# Fitting a helical minibinder to a bacterial transposase

How does a small protein cover greasy side chains while also satisfying the charges and backbone groups around them? That is the problem at this site on a bacterial transposase, where a loop and neighbouring helices mix leucine and isoleucine with arginine, lysine and glutamate.

Target sequence: MDIAEVYKQFPTDKDCIAHLEHLRWKGKPQCPYCQSDRLTPMAAEMRHHCNSCKTSFSVTVGTIFHRSHLPLQKWFLAIALILNGKEKLSNRQLGGVLQVTKDTARSMHMRVRNAAIEQSELFNGIVRNMYRTSIIDQGAGL

Starting binder: MSLLEKAKKKFRKLLKMIEKINASEDEKNAMSSEVFQEFFKFFDKIEEAEKKGEDLSEIEKEIDKTVKELAKLIKELDEKNN

Computed backbone of the complex, before any changes:
């Protein structure tokens, strides 16, 4: 998976959020704090308001993306490069590709390394969408 | 405990080993990438076998063999950098 394919599949952060919502909720969103399904969408902000506990949230709560200032596209690209990259990029090289500092790239590596196996269903869902497209194009048939 | 949860435990131990060895951050990242690639191959194999109702015992043997091989590579990396 190259950089252009990530941006083609996820041209905006809204597309990334939509993909995460599909992976985590499958059309049945729940409040991450009280598990209520009594939600009001805040579509302009790509968030939900819980009518039971009165909090607002995005699908990123409980993931490595929560409270990150980085665009989700950069996270999706980082995940693709770390988990499926043909070459093993240094922190400096990853930072160059993502247009972030070397220290930010190191933090991203650490967060992915610490979470990828524990949250493997989520990470596989992000990578599988990119990976399944490539496999289908190569005739692997999934 | 499911085969997937057993695999997660074994692969997390490999990542813990990588954190502790004497190697550069770039070497640790490269070795961790190898661990991830193998883990997600098995994730796909387990998911496919479960969908088909197939026996998982051969996949479990492959996992154990791969974990042993990765552990050996991690130790060799540590020894090279002593």
């Amino acid at each position: 998976m190259d950089i252009a394919e990530v941006y083609k599949q996820f041209p905006t952060d809204k597309d990334c959020i939509a993909h995460l919502e599909h992976l985590r909720w499958k059309g049945k969103p729940q409040c991450p704090y009280c598990q209520s399904d009594r939600l009001t969408p805040m579509a302009a902000e790509m968030r939900h308001h819980c009518n039971s506990c009165k909090t607002s949230f995005s699908v990123t709560v409980g993931t490595i993306f929560h409270r990150s200032h980085l665009p989700l596209q950069k996270w999706f690209l980082a995940i693709a490069l770390i988990l499926n990259g043909k070459e093993k990029l240094s922190n400096r090289q990853l930072g160059g590709v993502l247009q972030v500092t070397k220290d930010t790239a190191r933090s991203m590596h650490m967060r992915v390394r610490n979470a990828a196996i524990e949250q493997s269903e989520l990470f596989n869902g992000i990578v599988r969408n990119m990976y399944r497209t490539s496999i289908i194009d190569q005739g692997a048939g999934l | 405990m499911s085969l997937l949860e057993k695999a997660k435990k074994k692969f997390r131990k490999l990542l813990k080993m990588i954190e502790k060895i004497n190697a550069s951050e770039d070497e640790k990242n490269a070795m961790s990438s190898e661990v991830f690639q193998e883990f997600f191959k098995f994730f796909d194999k387990i998911e496919e076998a479960e969908k088909k109702g197939e026996d998982l015992s051969e996949i479990e043997k492959e996992i154990d063999k791969t974990v042993k091989e990765l552990a050996k590579l991690i130790k060799e990396l540590d020894e090279k950098n002593n």

Every structure and binding verdict here comes from computation, with nothing measured experimentally. Mutations are always in the binder, and each mutant is built from and compared with the working design, the best so far.

## Along the binder's second helix

Binder N29 hydrogen-bonds to target N91, H109 and R113, and binder Q37 to the backbone of target G85. What does N29D+Q37T do?

Prediction: The modelled interaction gets much weaker, and no reliable pose emerges. Aspartate lacks asparagine's hydrogen-bond donor, and threonine may be too short to reach the loop.

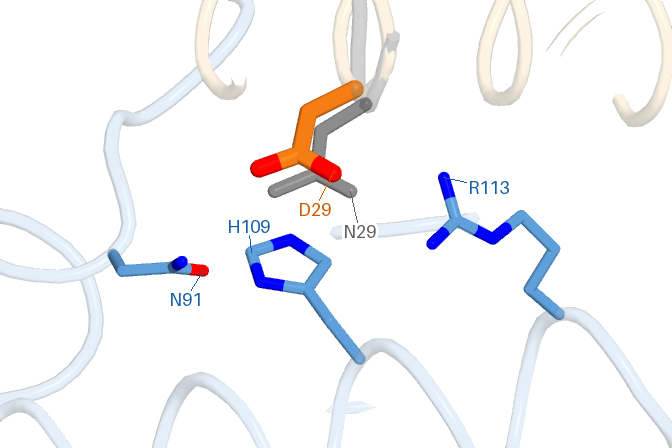
N29D overlaid on the earlier pose near target N91, H109 and R113, with the old side chain gray, the new orange and the target blue. Only one of the repeated predictions is pictured each time, with dashes for its possible hydrogen bonds; only those that persist from model to model count as bonds in the text.

Binder F36 lies against target I82, L83, R113, A116 and I117, and binder F43 against target S120, E121 and N124. How does F36K+F43P fare?

Prediction: It is predicted to destabilize the complex severely, leaving the pose uncertain. Proline probably disrupts the helix, while lysine brings positive charge near target R113.

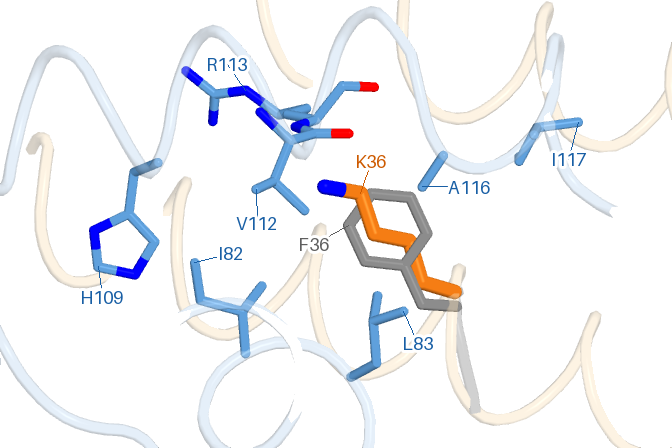
F36K overlaid on the earlier pose near target L83, R113 and I117.

Binder R12 touches target I117 and pairs with E118. Binder D26 touches target S90 and hydrogen-bonds to the N91 backbone. What follows from R12Y+D26E?

Prediction: The predicted effect is strongly negative, with no dependable pose. Tyrosine cannot form the salt bridge, and glutamate may overshoot the backbone partner.

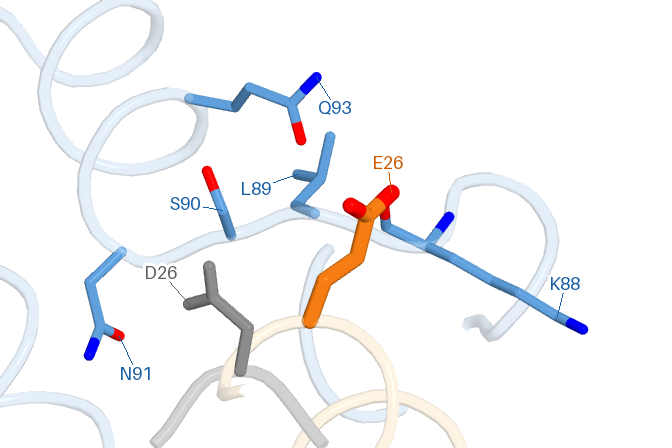
D26E beside target S90 and N91.

Binder S33 bonds to the target's I82 backbone and touches K88, while binder F40 covers target L83, S120 and N124. What about S33Q+F40L?

Prediction: Expect binding to diminish sharply. Q33 adds backbone bonds to target G85 and E87, but the binder shifts, L40 rests on target V127 instead, and binder R12 loses its salt bridge. The added bonds apparently cannot offset the displacement.

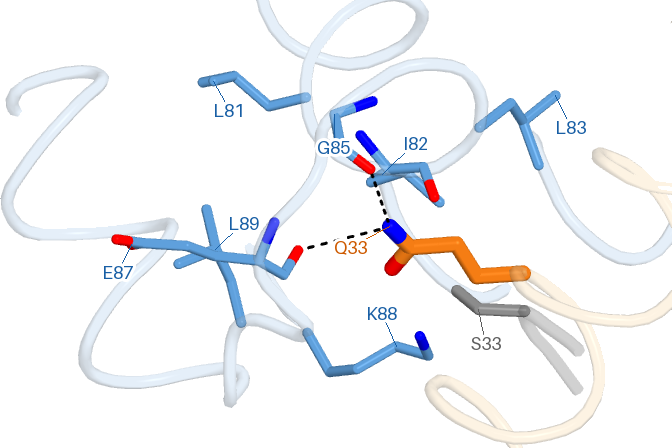
S33Q beside target I82, G85, E87 and K88.

## Contacts with the target's helices

Binder E25 hydrogen-bonds to target N91 and pairs with R106, and binder F39 rests on target I117 and S120. What changes with E25D+F39W?

Prediction: The pair is predicted to be harmless but no help. D25 keeps the salt bridge and drops the hydrogen bond, while W39 keeps its packing and adds a bond to target S120. Gains and losses may cancel, and the working design stays.

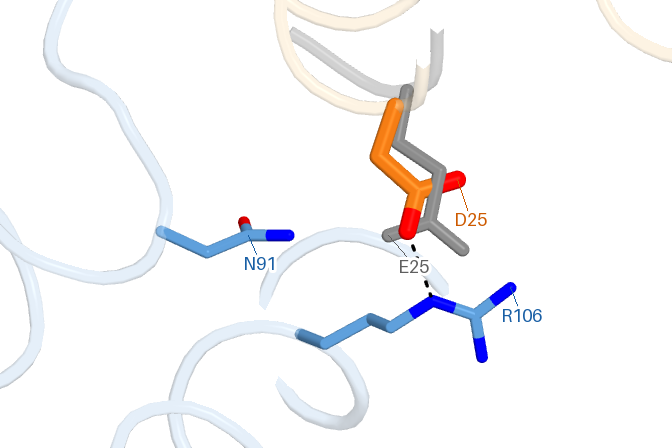
E25D beside target N91 and R106.

Binder L4 only grazes target E121, whereas binder F39 sits on target I117 and S120. Where does L4P+F39K lead?

Prediction: The modelled interaction weakens greatly, and the pose becomes unreliable. Lysine may cover isoleucine less well than an aromatic ring does, and proline could disturb the first helix.

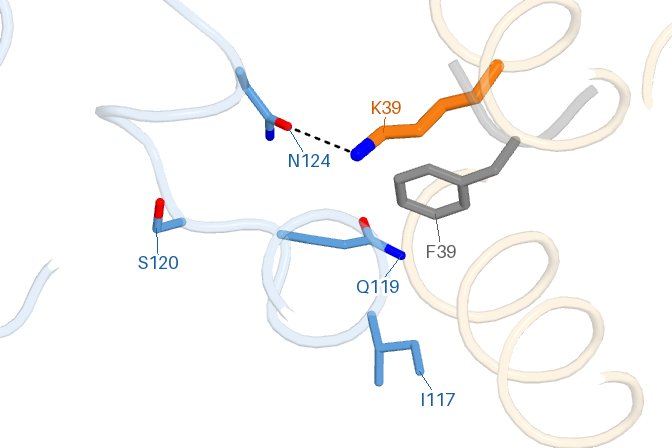
F39K beside target I117 and S120.

Binder F36 covers the patch around target L83 and I117, and binder F43 meets target S120, E121 and N124. What does F36D+F43Y bring?

Prediction: It is predicted to boost binding and becomes the working design. D36 touches only target L83, and Y43 lies on target S120 and N124. Binder S32 gains a hydrogen bond to target R113, and binder Q37 one to the I82 backbone. These may compensate for the lost packing, but neither mutation can be credited alone.

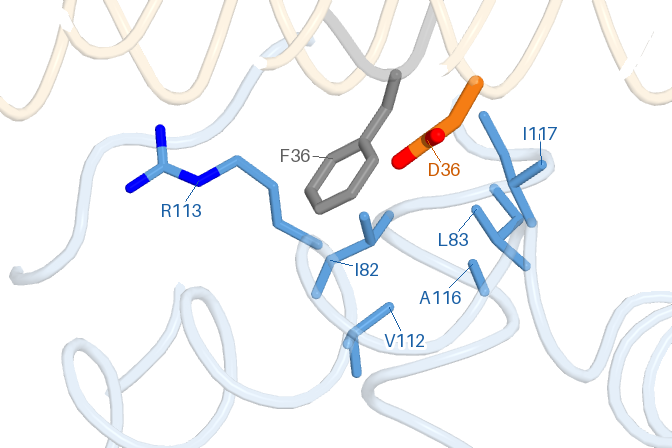
F36D beside target I82, L83, R113 and I117.

Binder R12 pairs with target E118, and binder Y43 leans on target S120 and N124. How does R12K+Y43L compare?

Prediction: This mutant is predicted to be very harmful, with no trustworthy pose. Lysine keeps the charge, so arginine's shape or tyrosine's flat ring may be what is missed.

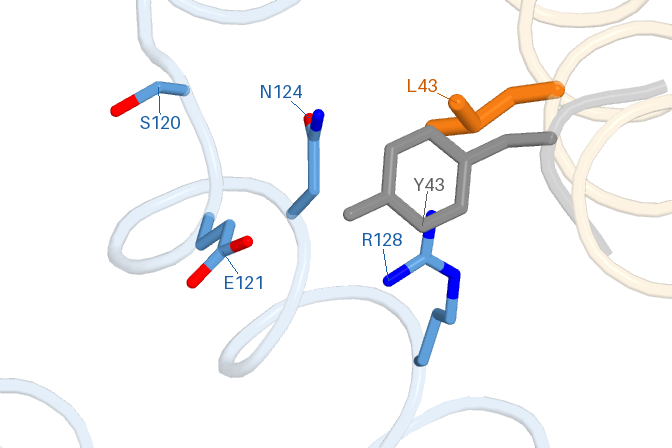
Y43L beside target S120 and N124.

## The target loop and its surroundings

Binder E34 pairs with target K88. Binder Q37 bonds to the target's I82 and G85 backbone and touches L83. What happens with E34K+Q37K?

Prediction: Modelled binding falls steeply. K37 bonds to the target backbone at G85 and K86 but loses I82, and K34 makes no lasting contact, plausibly because target K88 repels it.

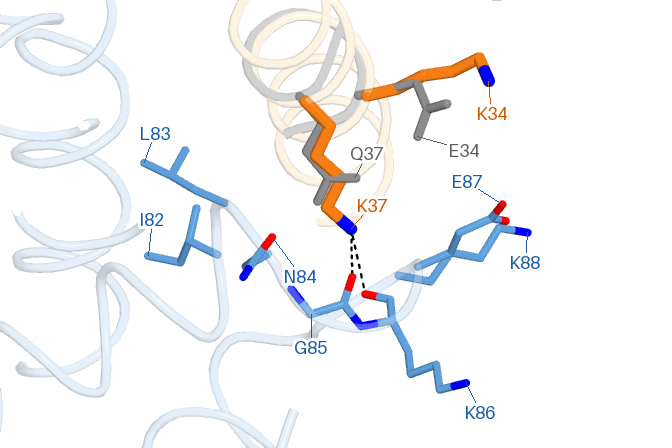
E34K+Q37K beside target G85, K86 and K88.

Binder L15 touches target I117, and binder Y43 touches target S120 and N124. What comes of L15E+Y43F?

Prediction: The complex is predicted to be heavily destabilized, its pose unresolved. The starting design accommodates F43, so suspicion leans toward placing glutamate against target I117, though the lost hydroxyl may contribute.

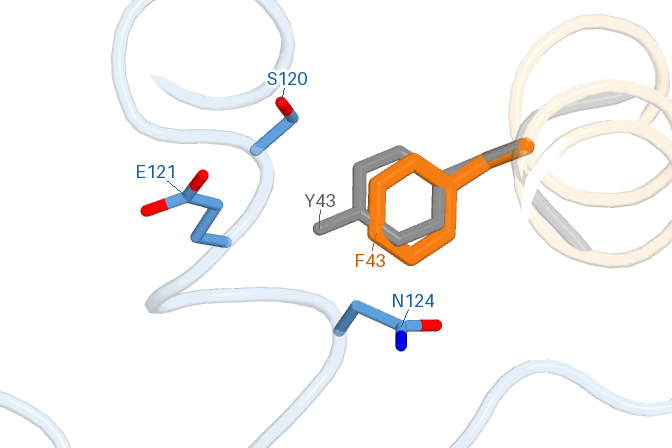
Y43F overlaid on the earlier pose near target S120 and N124.

Binder E25 now only brushes target N91, R106, M110 and R113, and binder K28 skims target R113. What does swapping their charges, E25K+K28E, do?

Prediction: The predicted effect is decidedly negative, and no convincing pose is found. K25 may be repelled by the target's arginines even without close contact.

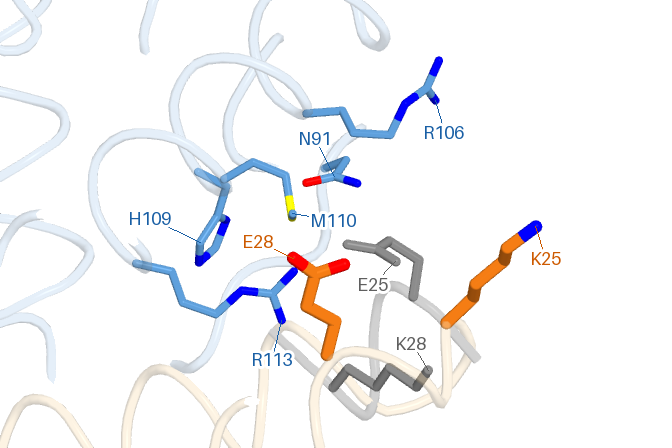
E25K+K28E overlaid on the earlier pose near target R106 and R113.

Binder Q37 holds the target backbone at I82 and G85, while binder D55 has no regular target partner. How does Q37K+D55S turn out?

Prediction: The modelled interaction becomes far weaker. K37 keeps the bond to target G85 but loses I82, binder S33 and E34 lose their hold on the loop region, and S55 stays out of contact. The lysine is the likelier cause, perhaps by unsettling its neighbours.

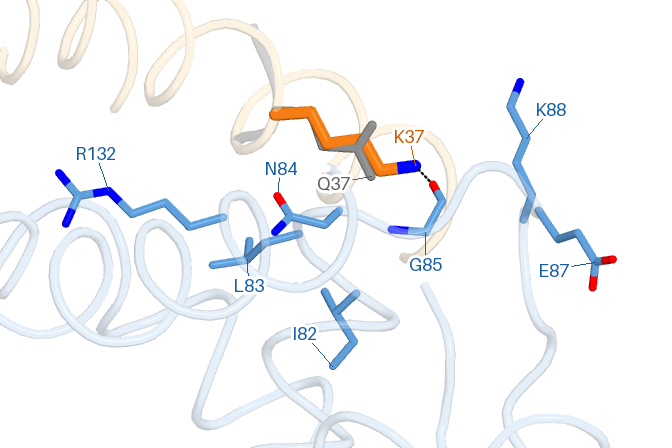
Q37K beside target I82, G85 and K88.

Binder D26 bonds to the target's N91 backbone, and binder F40 now contacts target L83, A116, S120, F123 and N124. What is the effect of D26A+F40L?

Prediction: It is predicted to diminish binding drastically, with no settled pose. Alanine cannot make that hydrogen bond, and leucine probably fills the pocket less well.

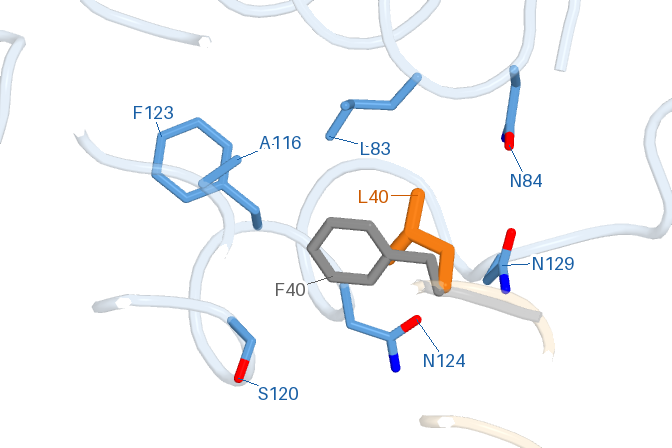
F40L overlaid on the earlier pose near target L83, F123 and N124.

Binder Q37 bonds to the target backbone at I82 and G85, and binder F40 sits between target L83 and F123. And Q37F+F40M?

Prediction: Substantial harm is predicted, and the pose is doubtful. Phenylalanine's ring cannot replace glutamine's hydrogen bonds, while flexible methionine may be a poor substitute for a ring.

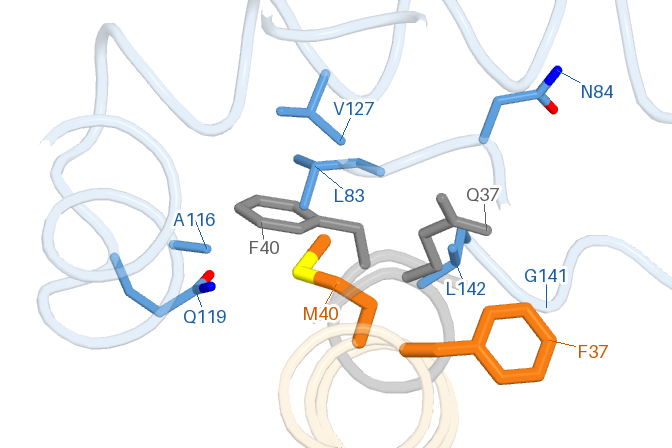
Q37F+F40M with target L83, N84, A116 and V127.

## The hydrophobic patch and its rim

Binder Y43 rests on target S120 and N124, and binder E69, in the third helix, makes no stable target contact. What does Y43K+E69A yield?

Prediction: The modelled interaction is much weaker and lacks a credible pose. Losing the ring is the more direct explanation, although E69A could affect the binder's fold.

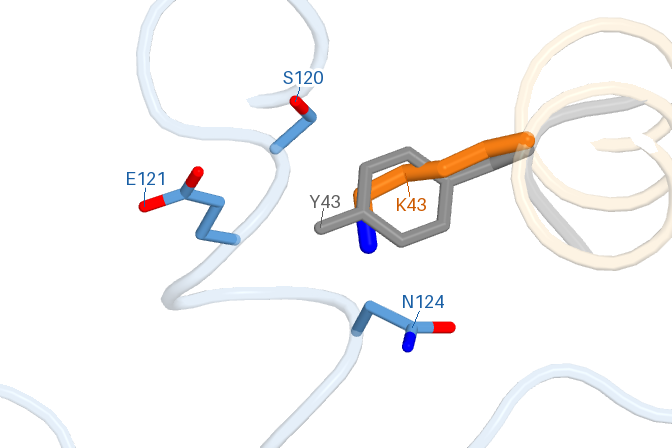
Y43K overlaid on the earlier pose near target S120, E121 and N124.

Binder E25 hovers near target R106, and binder D36 touches only target L83. How does E25D+D36L perform?

Prediction: It is predicted to stabilize the complex and takes over as the working design. D25 forms a salt bridge with target R106, and L36 covers target L83, A116 and I117. Leucine plausibly suits this greasy patch better than a charge does, but either mutation could contribute.

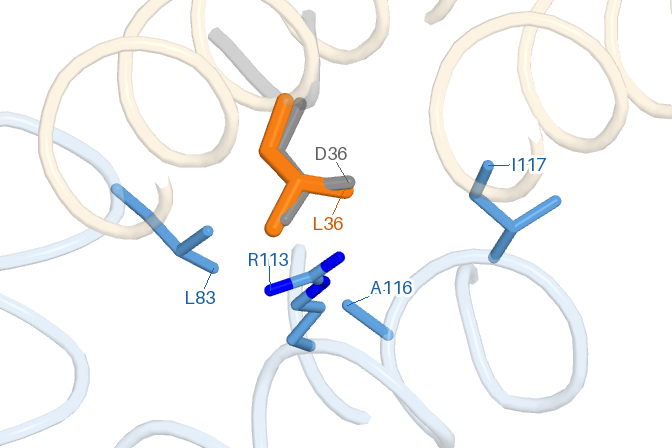
D36L beside target L83, A116 and I117.

Binder E19 scarcely reaches target N114, and binder Y43 lies on target S120 and N124. What results from E19W+Y43E?

Prediction: The predicted effect is negative. W19 gains packing on target M110, R113 and N114, and E43 hydrogen-bonds to target S120 and N124. These contacts may not repay the loss of the ring.

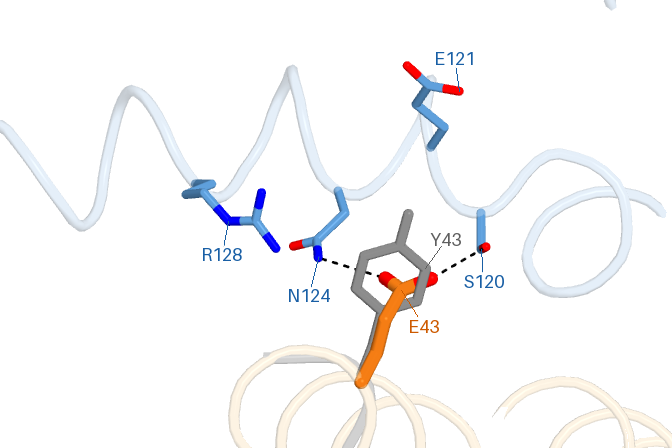
Y43E beside target S120 and N124.

Binder F11 makes marginal contact with target I117, while binder F40 fills the pocket by target L83 and F123. What does F11V+F40H do?

Prediction: Binding is predicted to diminish greatly. V11 touches target I117, but binder L36 loses that contact. H40 bonds to target N124 and touches V127, abandoning L83, A116 and F123, perhaps because histidine is too polar for the pocket.

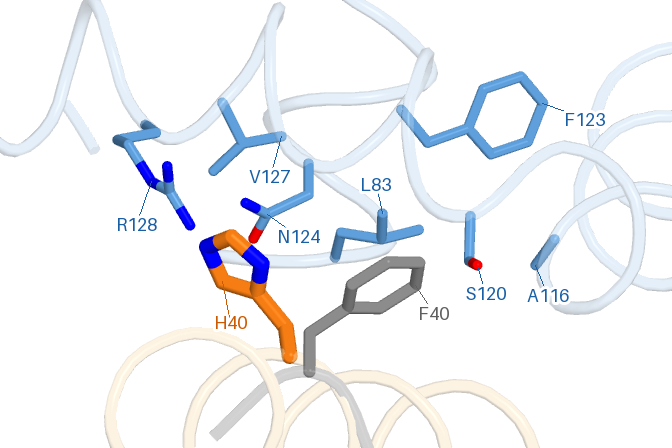
F40H beside target L83, F123, N124 and V127.

## What this target wants

The best design carries E25D+F36L+F43Y relative to the start. Its modelled interaction is much stronger, and its interface is predicted with confidence.

Final binder: MSLLEKAKKKFRKLLKMIEKINASDDEKNAMSSEVLQEFFKFYDKIEEAEKKGEDLSEIEKEIDKTVKELAKLIKELDEKNN

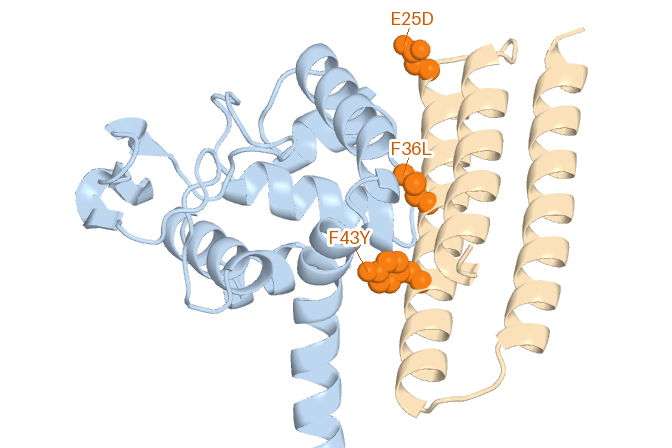
The final complex, with the target pale blue, the binder pale orange and side chains that differ from the start as orange spheres.

Because mutations come in pairs, preferences at single positions are inferences. The predictions favor a nonpolar centre: binder L15, L36 and an aromatic residue at 39 on target I117, with binder F40 against target L83 and F123. Aspartate is tolerated at 36, but the best design has leucine. Beside them, binder Y43 lays a ring over target S120 and N124.

Around that centre, they favor binder D26, N29, S32, S33 and Q37 for hydrogen bonds, several to the target backbone. Charges should be complementary: binder R12 with target E118, binder D25 with target R106, binder E34 with target K88, and binder D44 and E47 with target R128.

The predictions argue against helical prolines, lysine at binder positions 25, 34 or 37, charge at 15 or 39, replacing F40, and giving up the ring at 43.